# Substitutions in an antibody Fv modelled against an archaeal acylphosphatase

The starting design was an antibody Fv whose heavy (HC) and light (LC) chains sat across two loops of an acylphosphatase from a Micrarchaeota archaeon, reaching a helix on one side and strands on the other. All structures and binding effects described here were computed, and none was measured.

Target sequence: MAFCAHLIAKGKVQGVNFRWYVQQTAKELGLTGWVKNLQDGTVEIFCESETEKEYRDFLGRVENGGQGRGPSAISVEEVKVVDFERDIPRKHDYFNIEY

Starting Fv: VH: EVQLQQSGAEVVRSGASVKLSCTASGFSIEFADVHWVKQRPEKGLEWIGWIFHNGNTTYVPKFQGKATMTADTSSNTAYLQLSSLTSEDTAVYYCNAYLLSPESSDYYWGQGTLVTVSA VL: DIVMTQSQKFMSTSVGDRVSITCKASQNVNKYVAWYQQKPGQSPKLMIYSASTRFTGVPDRFTGSGSGTDFTLTISNMQSEDLADYFCQQYNSDRYTFGAGTKLELK

The two are predicted to dock like this:
């Protein structure tokens, strides 16, 4: 059973390798799901985690992803949690960049 | 120790090409955007573009056709090739890297490579 | 492209002074401005990013301020080691651009 969330990231998040950053973060923390650019310049993320700790770690890294110590191409201003559900079956085998 | 080590100074003839290298130690470039910057004393700093190991690049239009950026994760090295050299290409070229790694979020500059184009 | 204008190419100063270096963007760059210090024969050193955030190891006497189009780097209590070239940079757009620089010199 998984924790599932639908997230919208706002800021300098398109054309700056942010989807790759999200994918790598998910891979390191064992999350599955997907990430894609939206037409309004935001990035949509759907993620599935085995534990709440993994989800919160993932969310924190996504919120801070462009907050490296320098003029990063990535700058995340806000991550909106659009939907969050508990105890549902994991549906994805991987974490993919969608187009 | 984390650093970007750039290749040595080059003296090249007008019309030739040169390939500059930028090798990372202490981190993997697969987690970094590598940027290239040109500096001439009278023209200041000019951003050329950036490259990511997956082949994603961005170039400033004036450098399209002049500059070609590549990266090789197996050697942990980014490259800048400059073609059809003219005196306007005489400059110091810097690489810098911003780490995109979830574990590290640091920012580094190489020491620069002087390219001198002989007339 | 977004033009970053540093109107003063040179500024004369003395140790102990308070110095303000300005940078104006040709359009809104939000807070995505960095400041670099460069000494002769060295690569640029990042001092400030996100308009006002000091980079690791940068002394408290360096302060960045501004948003939108008008940005300032302030050095309080100038030290001799602060004599250098200072460049602003915007990273708001896909095509990063730098100011032409301001050189601090002794009076």
């Amino acid at each position: 059973m998984a924790f599932c969330a639908h997230l919208i990231a706002k800021g300098k998040v398109q054309g700056v390798n942010f989807r790759w950053y999200v994918q790598q973060t998910a891979k390191e923390l064992g999350l599955t799901g997907w990430v894609k650019n939206l037409q309004d310049g935001t990035v949509e993320i759907f993620c599935e985690s085995e534990t709440e700790k993994e989800y919160r770690d993932f969310l924190g890294r996504v919120e801070n992803g462009g907050q490296g110590r320098g003029p990063s191409a990535i700058s995340v201003e806000e991550v909106k949690v659009v939907d969050f559900e508990r105890d549902i079956p994991r549906k994805h085998d991987y974490f993919n960049i969608e187009y | 120790e984390v650093q970007l080590q750039q290749s040595g100074a080059e003296v090249v003839r007008s019309g030739a090409s040169v390939k500059l290298s930028c090798t990372a130690s202490g981190f993997s470039i697969e987690f970094a955007d590598v940027h290239w910057v040109k500096q001439r004393p009278e023209k200041g700093l000019e951003w050329i573009g950036w490259i990511f190991h997956n082949g994603n690049t961005t170039y400033v239009p004036k450098f399209q056709g002049k500059a070609t950026m590549t990266a090789d994760t197996s050697s942990n090295t980014a490259y800048l090739q400059l073609s059809s050299l003219t005196s306007e290409d005489t400059a110091v070229y810097y690489c810098n890297a911003y780490l995109l790694s979830p574990e590290s979020s640091d920012y580094y500059w190489g020491q620069g490579t002087l390219v001198t184009v002989s007339a | 492209d977004i033009v970053m204008t540093q109107s003063q190419k040179f500024m004369s100063t003395s140790v102990g002074d308070r110095v303000s270096i300005t940078c104006k963007a040709s359009q809104n760059v939000n807070k995505y401005v960095a400041w670099y210090q460069q000494k002769p024969g060295q690569s640029p050193k990042l001092m400030i990013y996100s308009a006002s955030t000091r980079f690791t190891g940068v002394p408290d006497r360096f302060t960045g301020s501004g948003s939108g189009t008008d940005f300032t780097l302030t050095i309080s209590n100038m030290q001799s080691e602060d004599l250098a070239d200072y460049f602003c940079q915007q990273y708001n757009s896909d095509r990063y651009t730098f100011g032409a620089g301001t050189k601090l010199e002794l009076k």

Numbering is sequential along each chain, and residues without an HC or LC label belong to the target.

HC Phe31, Phe52, His53 and Leu100 gathered around Trp20 on the helix, while HC Asp33 and Asn56 hydrogen-bonded to Asn17 in the preceding loop. The other loop, Gly66 to Ile74, lay between CDR-H3 and the light chain, with Pro71 against HC Tyr107, LC Leu46 and LC Tyr91. LC Tyr32 reached the strand residues Lys12, Ser75 and Glu77. Each mutant was compared with its parent, the best design up to that point.

## HC D33L

HC Asp33, in CDR-H1, made a hydrogen bond to Asn17. Replacing it with leucine left predicted binding about unchanged, and the parent was kept. The leucine lay against Val16 and Asn17, and the Fv shifted, gaining a hydrogen bond from HC His35 to Ser72 but pulling HC Phe31 and His53 off Trp20. The gains and losses may have cancelled.

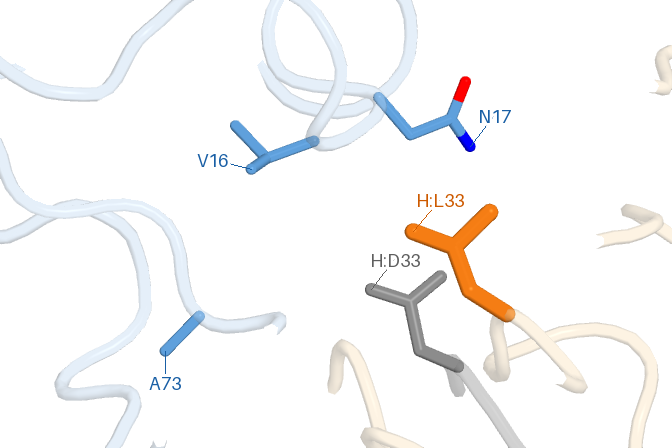
HC D33L beside Val16, Asn17 and Ala73, with the old side chain in gray, the new one in orange and target residues in blue. Only one of the repeated predictions is pictured each time, with dashes for its possible hydrogen bonds; the description keeps to bonds found in a majority of the models.

## HC F52A

HC Phe52, in CDR-H2, rested against both Asn17 and Trp20. The alanine mutant ranked worse and was dropped. It could not be placed reliably on the target, so its contacts are unknown, but a methyl group probably cannot span the two residues as the ring did.

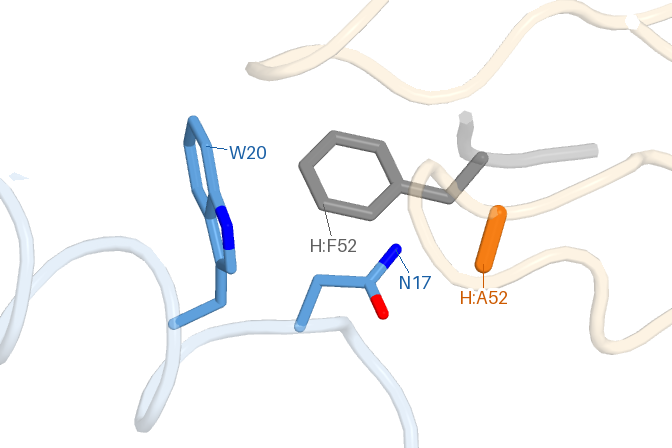
HC F52A overlaid on the parent's pose, with Asn17 and Trp20.

## HC Y107K

HC Tyr107, in CDR-H3, leaned on Pro71. Lysine here was predicted to be deleterious and was not kept. Again no trustworthy binding mode emerged. Aromatic faces pair well with proline rings, and a flexible, charged chain is likely a poor replacement.

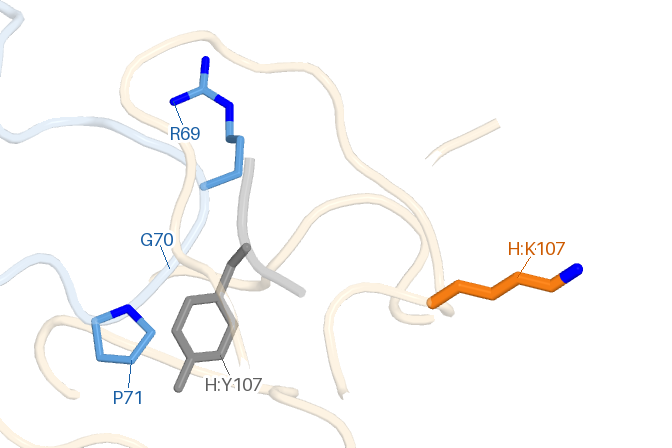
HC Y107K overlaid on the parent's pose, with Arg69, Gly70 and Pro71.

## HC S101Y

HC Ser101, in CDR-H3, only grazed Tyr21. Tyrosine brought a predicted gain, and this mutant became the parent. The new ring had no consistent partner on the target, although LC Thr56 picked up a hydrogen bond to Arg69. The contacts do not readily explain the gain.

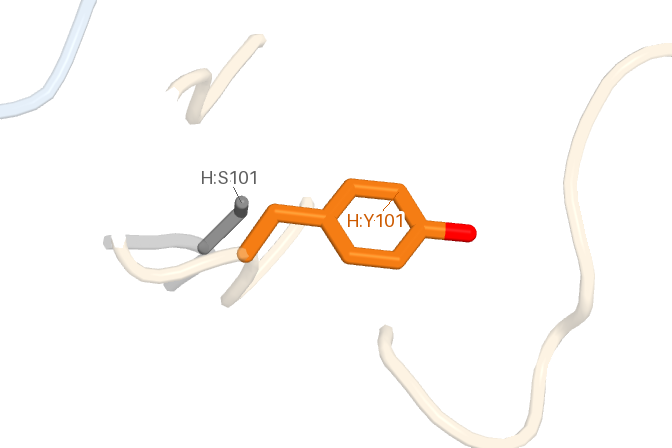
Close-up of HC S101Y, with no target residue near enough to draw.

## LC Y32W

In this parent, LC Tyr32 of CDR-L1 lay against Ser75 and hydrogen-bonded to it. Tryptophan was expected to hurt and was set aside. The indole covered Gly11, Lys12, Ser75 and Glu77, and LC Lys31 gained a salt bridge to Glu77. However, the bond to Ser75 went, as did a backbone hydrogen bond between HC Ser105 and Arg69. In this background, wider coverage apparently did not repay those losses.

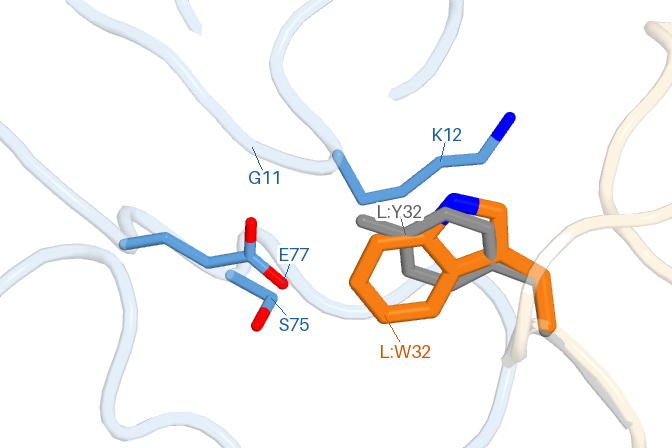
LC Y32W with Gly11, Lys12, Ser75 and Glu77, the parent overlaid on the mutant's pose.

## HC D33A

This substitution removed the HC Asp33 carboxylate that bonded to Asn17. Predicted binding was reduced, so the parent stood. Alanine scarcely reached Asn17, and HC Ser105 and Asp106 lost their polar links to Arg69, although HC Tyr101 met Trp20 and Tyr21. Since leucine had been tolerated, the likely problem was giving up the hydrogen bond without supplying any bulk in return.

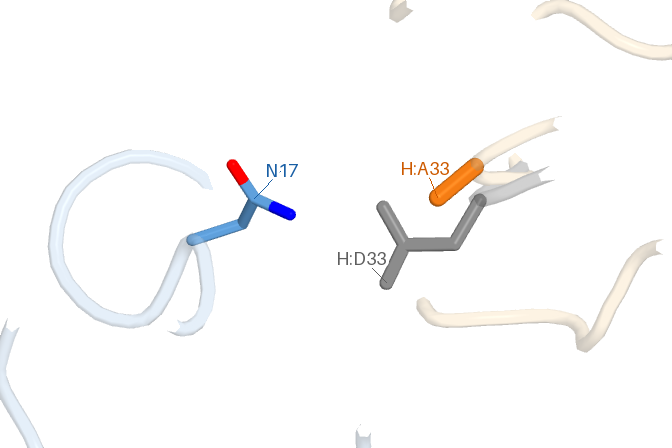
Close-up of HC D33A beside Asn17.

## LC N92D

LC Asn92, in CDR-L3, hydrogen-bonded to Lys12 through its backbone. Aspartate was predicted to be neutral and was not adopted. The bond survived, as one would expect of a main-chain contact, but the new charge formed no salt bridge with the lysine. HC Ser105 and Asp106 again let go of Arg69, this time without a net penalty.

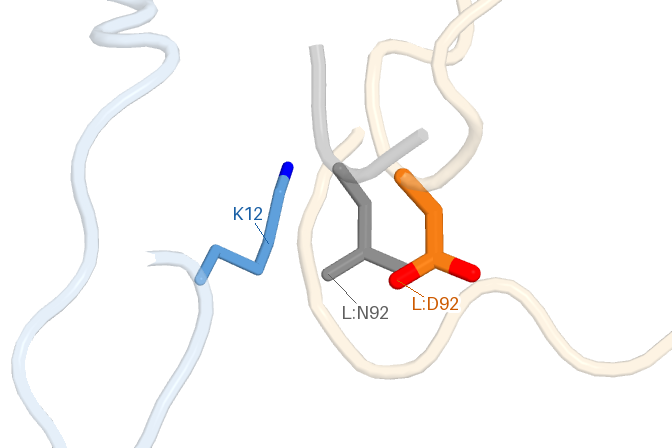
Close-up of LC N92D beside Lys12.

## HC D33M

Methionine was next to replace HC Asp33 and its hydrogen bond to Asn17. The mutant ranked better and became the parent. Methionine made light contact with Val16, Asn17 and Ala73, while HC Tyr101 settled against Trp20 and Tyr21 and HC Glu103 bonded to Tyr21.

HC Glu103 also left the like-charged Glu28, but that had happened in the alanine mutant too, so it cannot alone explain the gain. A long, unbranched side chain may simply fill this site better than alanine and more easily than leucine.

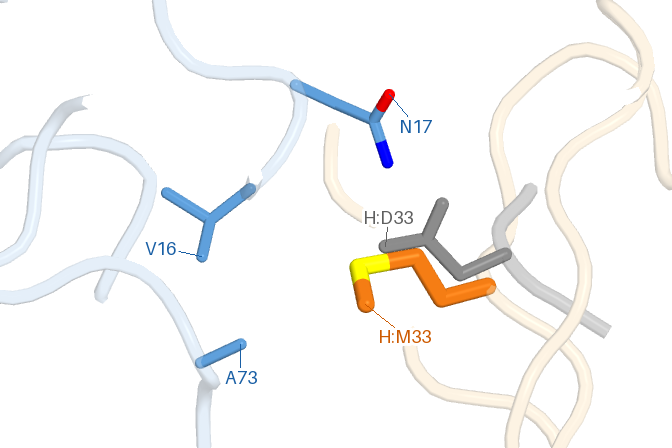
Close-up of HC D33M with Val16, Asn17 and Ala73.

## HC S105G

HC Ser105, in CDR-H3, now made only glancing contact with Arg69. Glycine was expected to help and was carried forward. The main chains of HC Gly105 and Arg69 formed a hydrogen bond, and HC Glu103 traded Tyr21 for a salt bridge with Arg61. Glycine's conformational freedom plausibly let the two loops meet more closely.

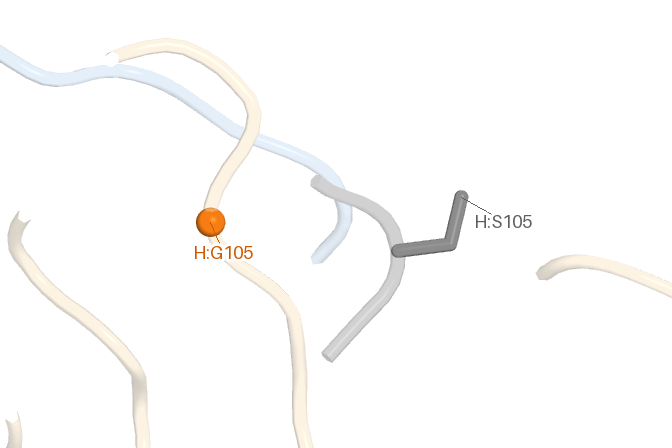
HC S105G with the parent overlaid on the mutant's pose and no target residue near enough to draw.

## HC Y98A + LC Y96H

HC Tyr98, in CDR-H3, hydrogen-bonded to the backbone of Gly66 and Gly68 and lay along Gly70, Pro71 and Ser72. LC Tyr96, in CDR-L3, brushed Ser72 and Ala73. Replacing both gave a large predicted loss, and the pair was rejected.

HC Ala98 retained only Ser72, which LC His96 just reached. The Fv shifted, and HC His53 left Trp20. Losing the tyrosine's hold on the glycine-rich loop with nothing to replace it is a plausible cause, though neither substitution was tested alone.

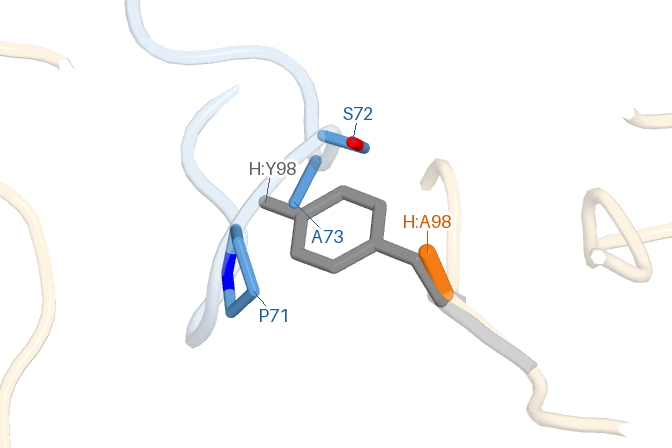
HC Y98A with Pro71, Ser72 and Ala73, the parent overlaid on the mutant's pose.

## HC L99G

HC Leu99, in CDR-H3, had no lasting contact with the target. With glycine there the design ranked worse, and the parent was retained. The glycine came faintly into contact with Ala73, the pose moved, and neighbouring HC Tyr98 lost its bonds to Gly66 and Gly68. The leucine may have supported the loop shape that this tyrosine needed.

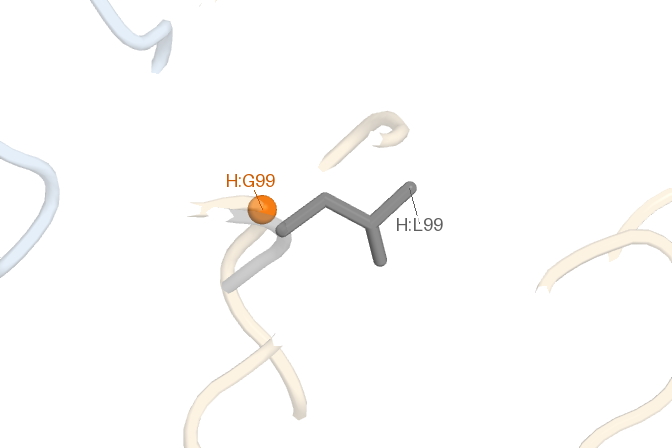
HC L99G with the parent overlaid on the mutant's pose and no target residue near enough to draw.

## HC M33Q + HC Y98A + HC L99G + LC Y32W

In the parent, HC Met33 lay against Ala73, HC Tyr98 held the glycine-rich loop, HC Leu99 had no regular target partner, and LC Tyr32 bonded to Ser75. Changing them together improved predicted binding, and all four substitutions passed into the new parent.

The Fv adopted a different pose. HC Gln33 hydrogen-bonded to Asn17 and the Gly15 backbone, and LC Trp32 spread over Gly11, Lys12, Ser75 and Glu77. HC Ala98 touched Ser72, and HC Gly99 skimmed Gly68 and Arg69. CDR-H3 found a new grip, with a main-chain hydrogen bond from HC Leu100 to Gly68, HC Tyr101 against Gly66 and HC Pro102 against Gln67.

Three of these substitutions had appeared in mutants that ranked worse. Perhaps removing both bulky CDR-H3 side chains let the backbone take over the tyrosine's role, but no single change can be credited.

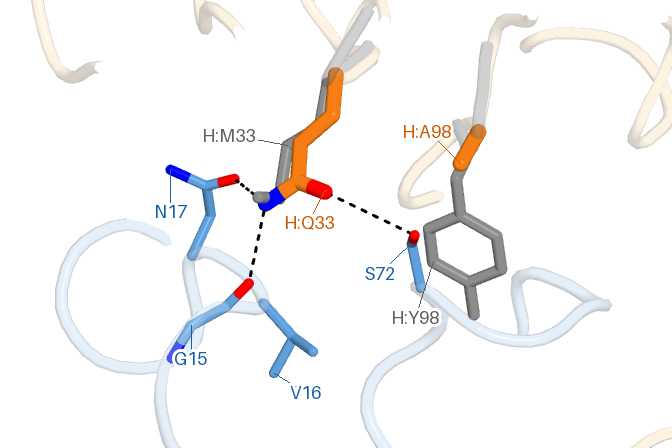
HC Y98A and HC M33Q with Gly15, Val16, Asn17 and Ser72, the parent overlaid on the mutant's pose.

## HC D106W

HC Asp106, in CDR-H3, formed a salt bridge with Arg69. Tryptophan was predicted to be deleterious and was discarded. It made only marginal contact with the arginine, and HC Leu100 and Tyr101 lost Gly68 and Gly66. The indole probably both removed a useful charge pair and disturbed the fit between the loops.

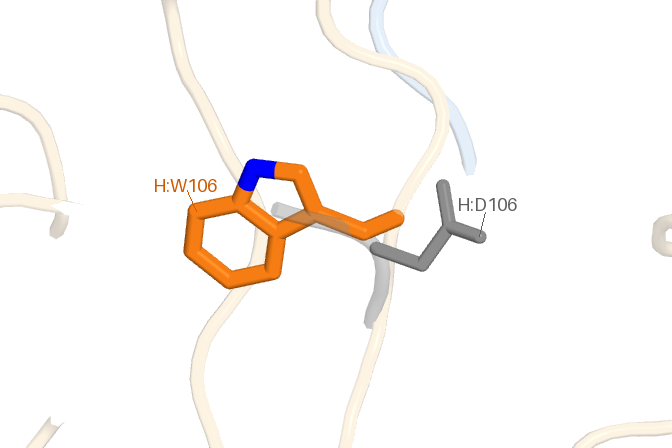
HC D106W with the parent overlaid on the mutant's pose and no target residue near enough to draw.

## HC Y107G

HC Tyr107 still rested on Pro71. Glycine reduced predicted binding, so the tyrosine stayed. The mutant residue lost Pro71 and merely brushed Arg69, while HC Asp106 exchanged its salt bridge for a hydrogen bond to the Arg69 backbone. Together with the lysine result, this suggests that the ring itself matters.

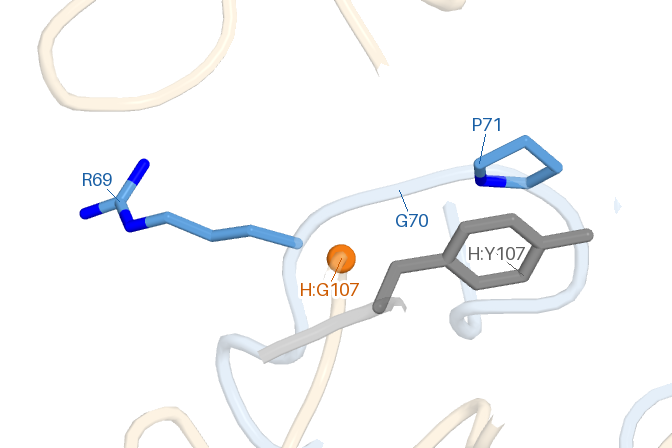
Close-up of HC Y107G with Arg69, Gly70 and Pro71.

## LC K31R

LC Lys31, in CDR-L1, lay against Glu77 and formed a salt bridge with it. Arginine ranked about level with the parent, which was kept. The salt bridge persisted, suggesting that either positive side chain can serve here.

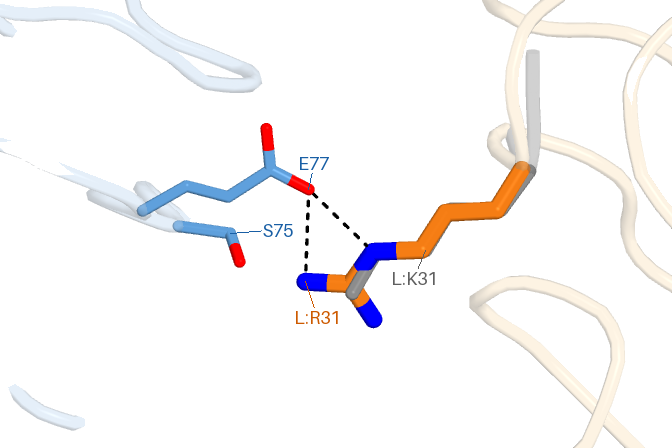
Close-up of LC K31R with Ser75 and Glu77.

## HC L100N + HC Y101R + HC Y107R + LC Y91D

HC Leu100 touched Asn17, Trp20 and Ile74 and bonded to Gly68, while HC Tyr101 lay against Tyr21 and Gly66. HC Tyr107 and LC Tyr91 both met Pro71, the latter also contacting Lys12. The combined mutant ranked far worse and was dropped.

HC Asn100 kept only Ile74. New polar contacts did form: HC Arg101 paired with Glu28, and HC Arg107 and LC Asp91 bonded to the backbones of Pro71 and Ser72, respectively. These probably could not offset the lost nonpolar surface and the cost of stripping water from charged groups, though the blame cannot be apportioned.

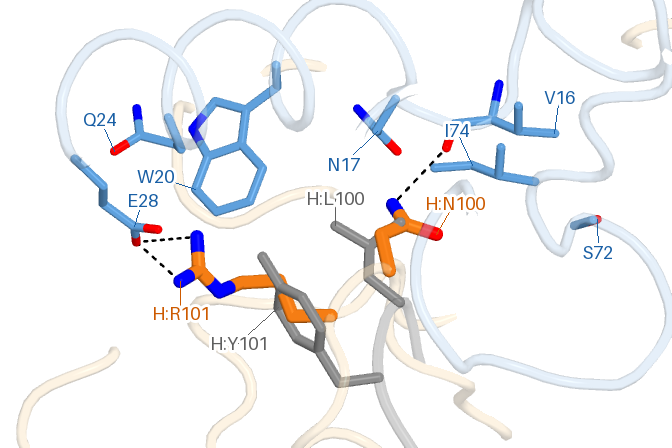
HC L100N and HC Y101R with Val16, Asn17, Trp20, Gln24, Glu28, Ser72 and Ile74.

## HC H53F + LC Y96H

HC His53, in CDR-H2, no longer engaged the target consistently, and LC Tyr96 lightly touched Gly15 and Ser72. This pair was predicted to be beneficial and was kept. HC Phe53 lay against Trp20, HC Gln33 added contact with Asn17, and LC His96 had no stable target partner. A more hydrophobic ring beside Trp20 is an appealing explanation, but it was not tested separately.

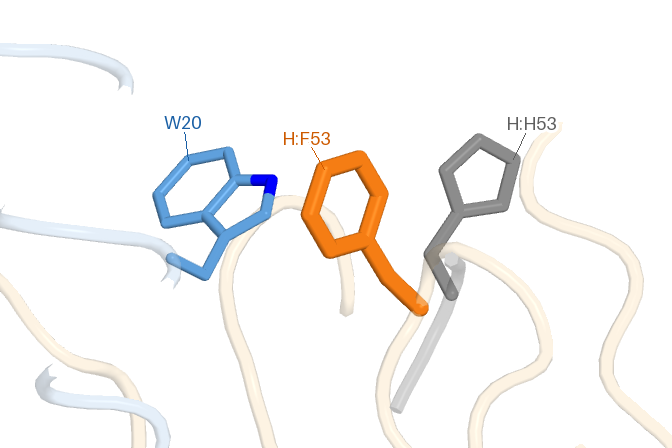
Close-up of HC H53F beside Trp20.

## The final design and what the target favors

That mutant was the best overall, ranking far better than the start with a confidently predicted interface. It carried HC D33Q + H53F + Y98A + L99G + S101Y + S105G and LC Y32W + Y96H.

Final Fv: VH: EVQLQQSGAEVVRSGASVKLSCTASGFSIEFAQVHWVKQRPEKGLEWIGWIFFNGNTTYVPKFQGKATMTADTSSNTAYLQLSSLTSEDTAVYYCNAAGLYPESGDYYWGQGTLVTVSA VL: DIVMTQSQKFMSTSVGDRVSITCKASQNVNKWVAWYQQKPGQSPKLMIYSASTRFTGVPDRFTGSGSGTDFTLTISNMQSEDLADYFCQQYNSDRHTFGAGTKLELK

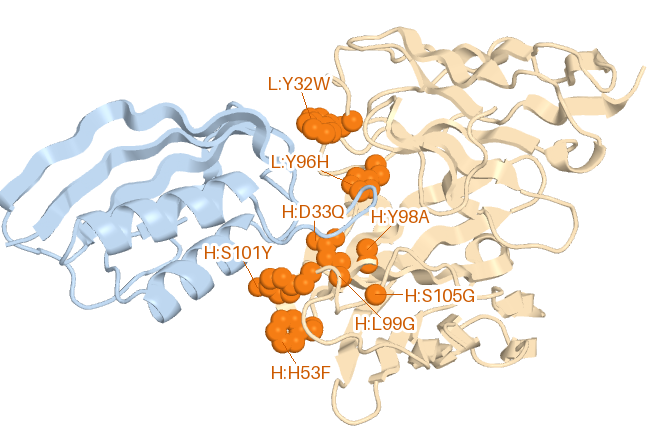
The final complex, with the target in pale blue, the Fv in pale orange and side chains that differ from the start as orange spheres.

The predictions favor nonpolar side chains around Trp20 and Pro71. HC Phe31, Phe52, Phe53 and Leu100 surrounded the first, and HC Tyr107 with LC Leu46, Tyr49 and Tyr91 enclosed the second. HC position 33 appears to suit a long, unbranched side chain, with glutamine able to bond to Gly15, Asn17 and Ser72.

Along the glycine-rich loop, the models favor a close approach by the CDR-H3 backbone, with glycine at HC 105, tyrosine at HC 101 and aspartate at HC 106 to meet Arg69. By the strands, they accept lysine or arginine at LC 31 opposite Glu77.

The predictions argue against trimming HC Phe52 or Tyr107, putting bulk in place of HC Asp106, or trading the nonpolar contacts for charges. HC Ala98, HC Gly99 and LC Trp32 were favored only when introduced together and alongside HC Gln33, so they are best treated as a set.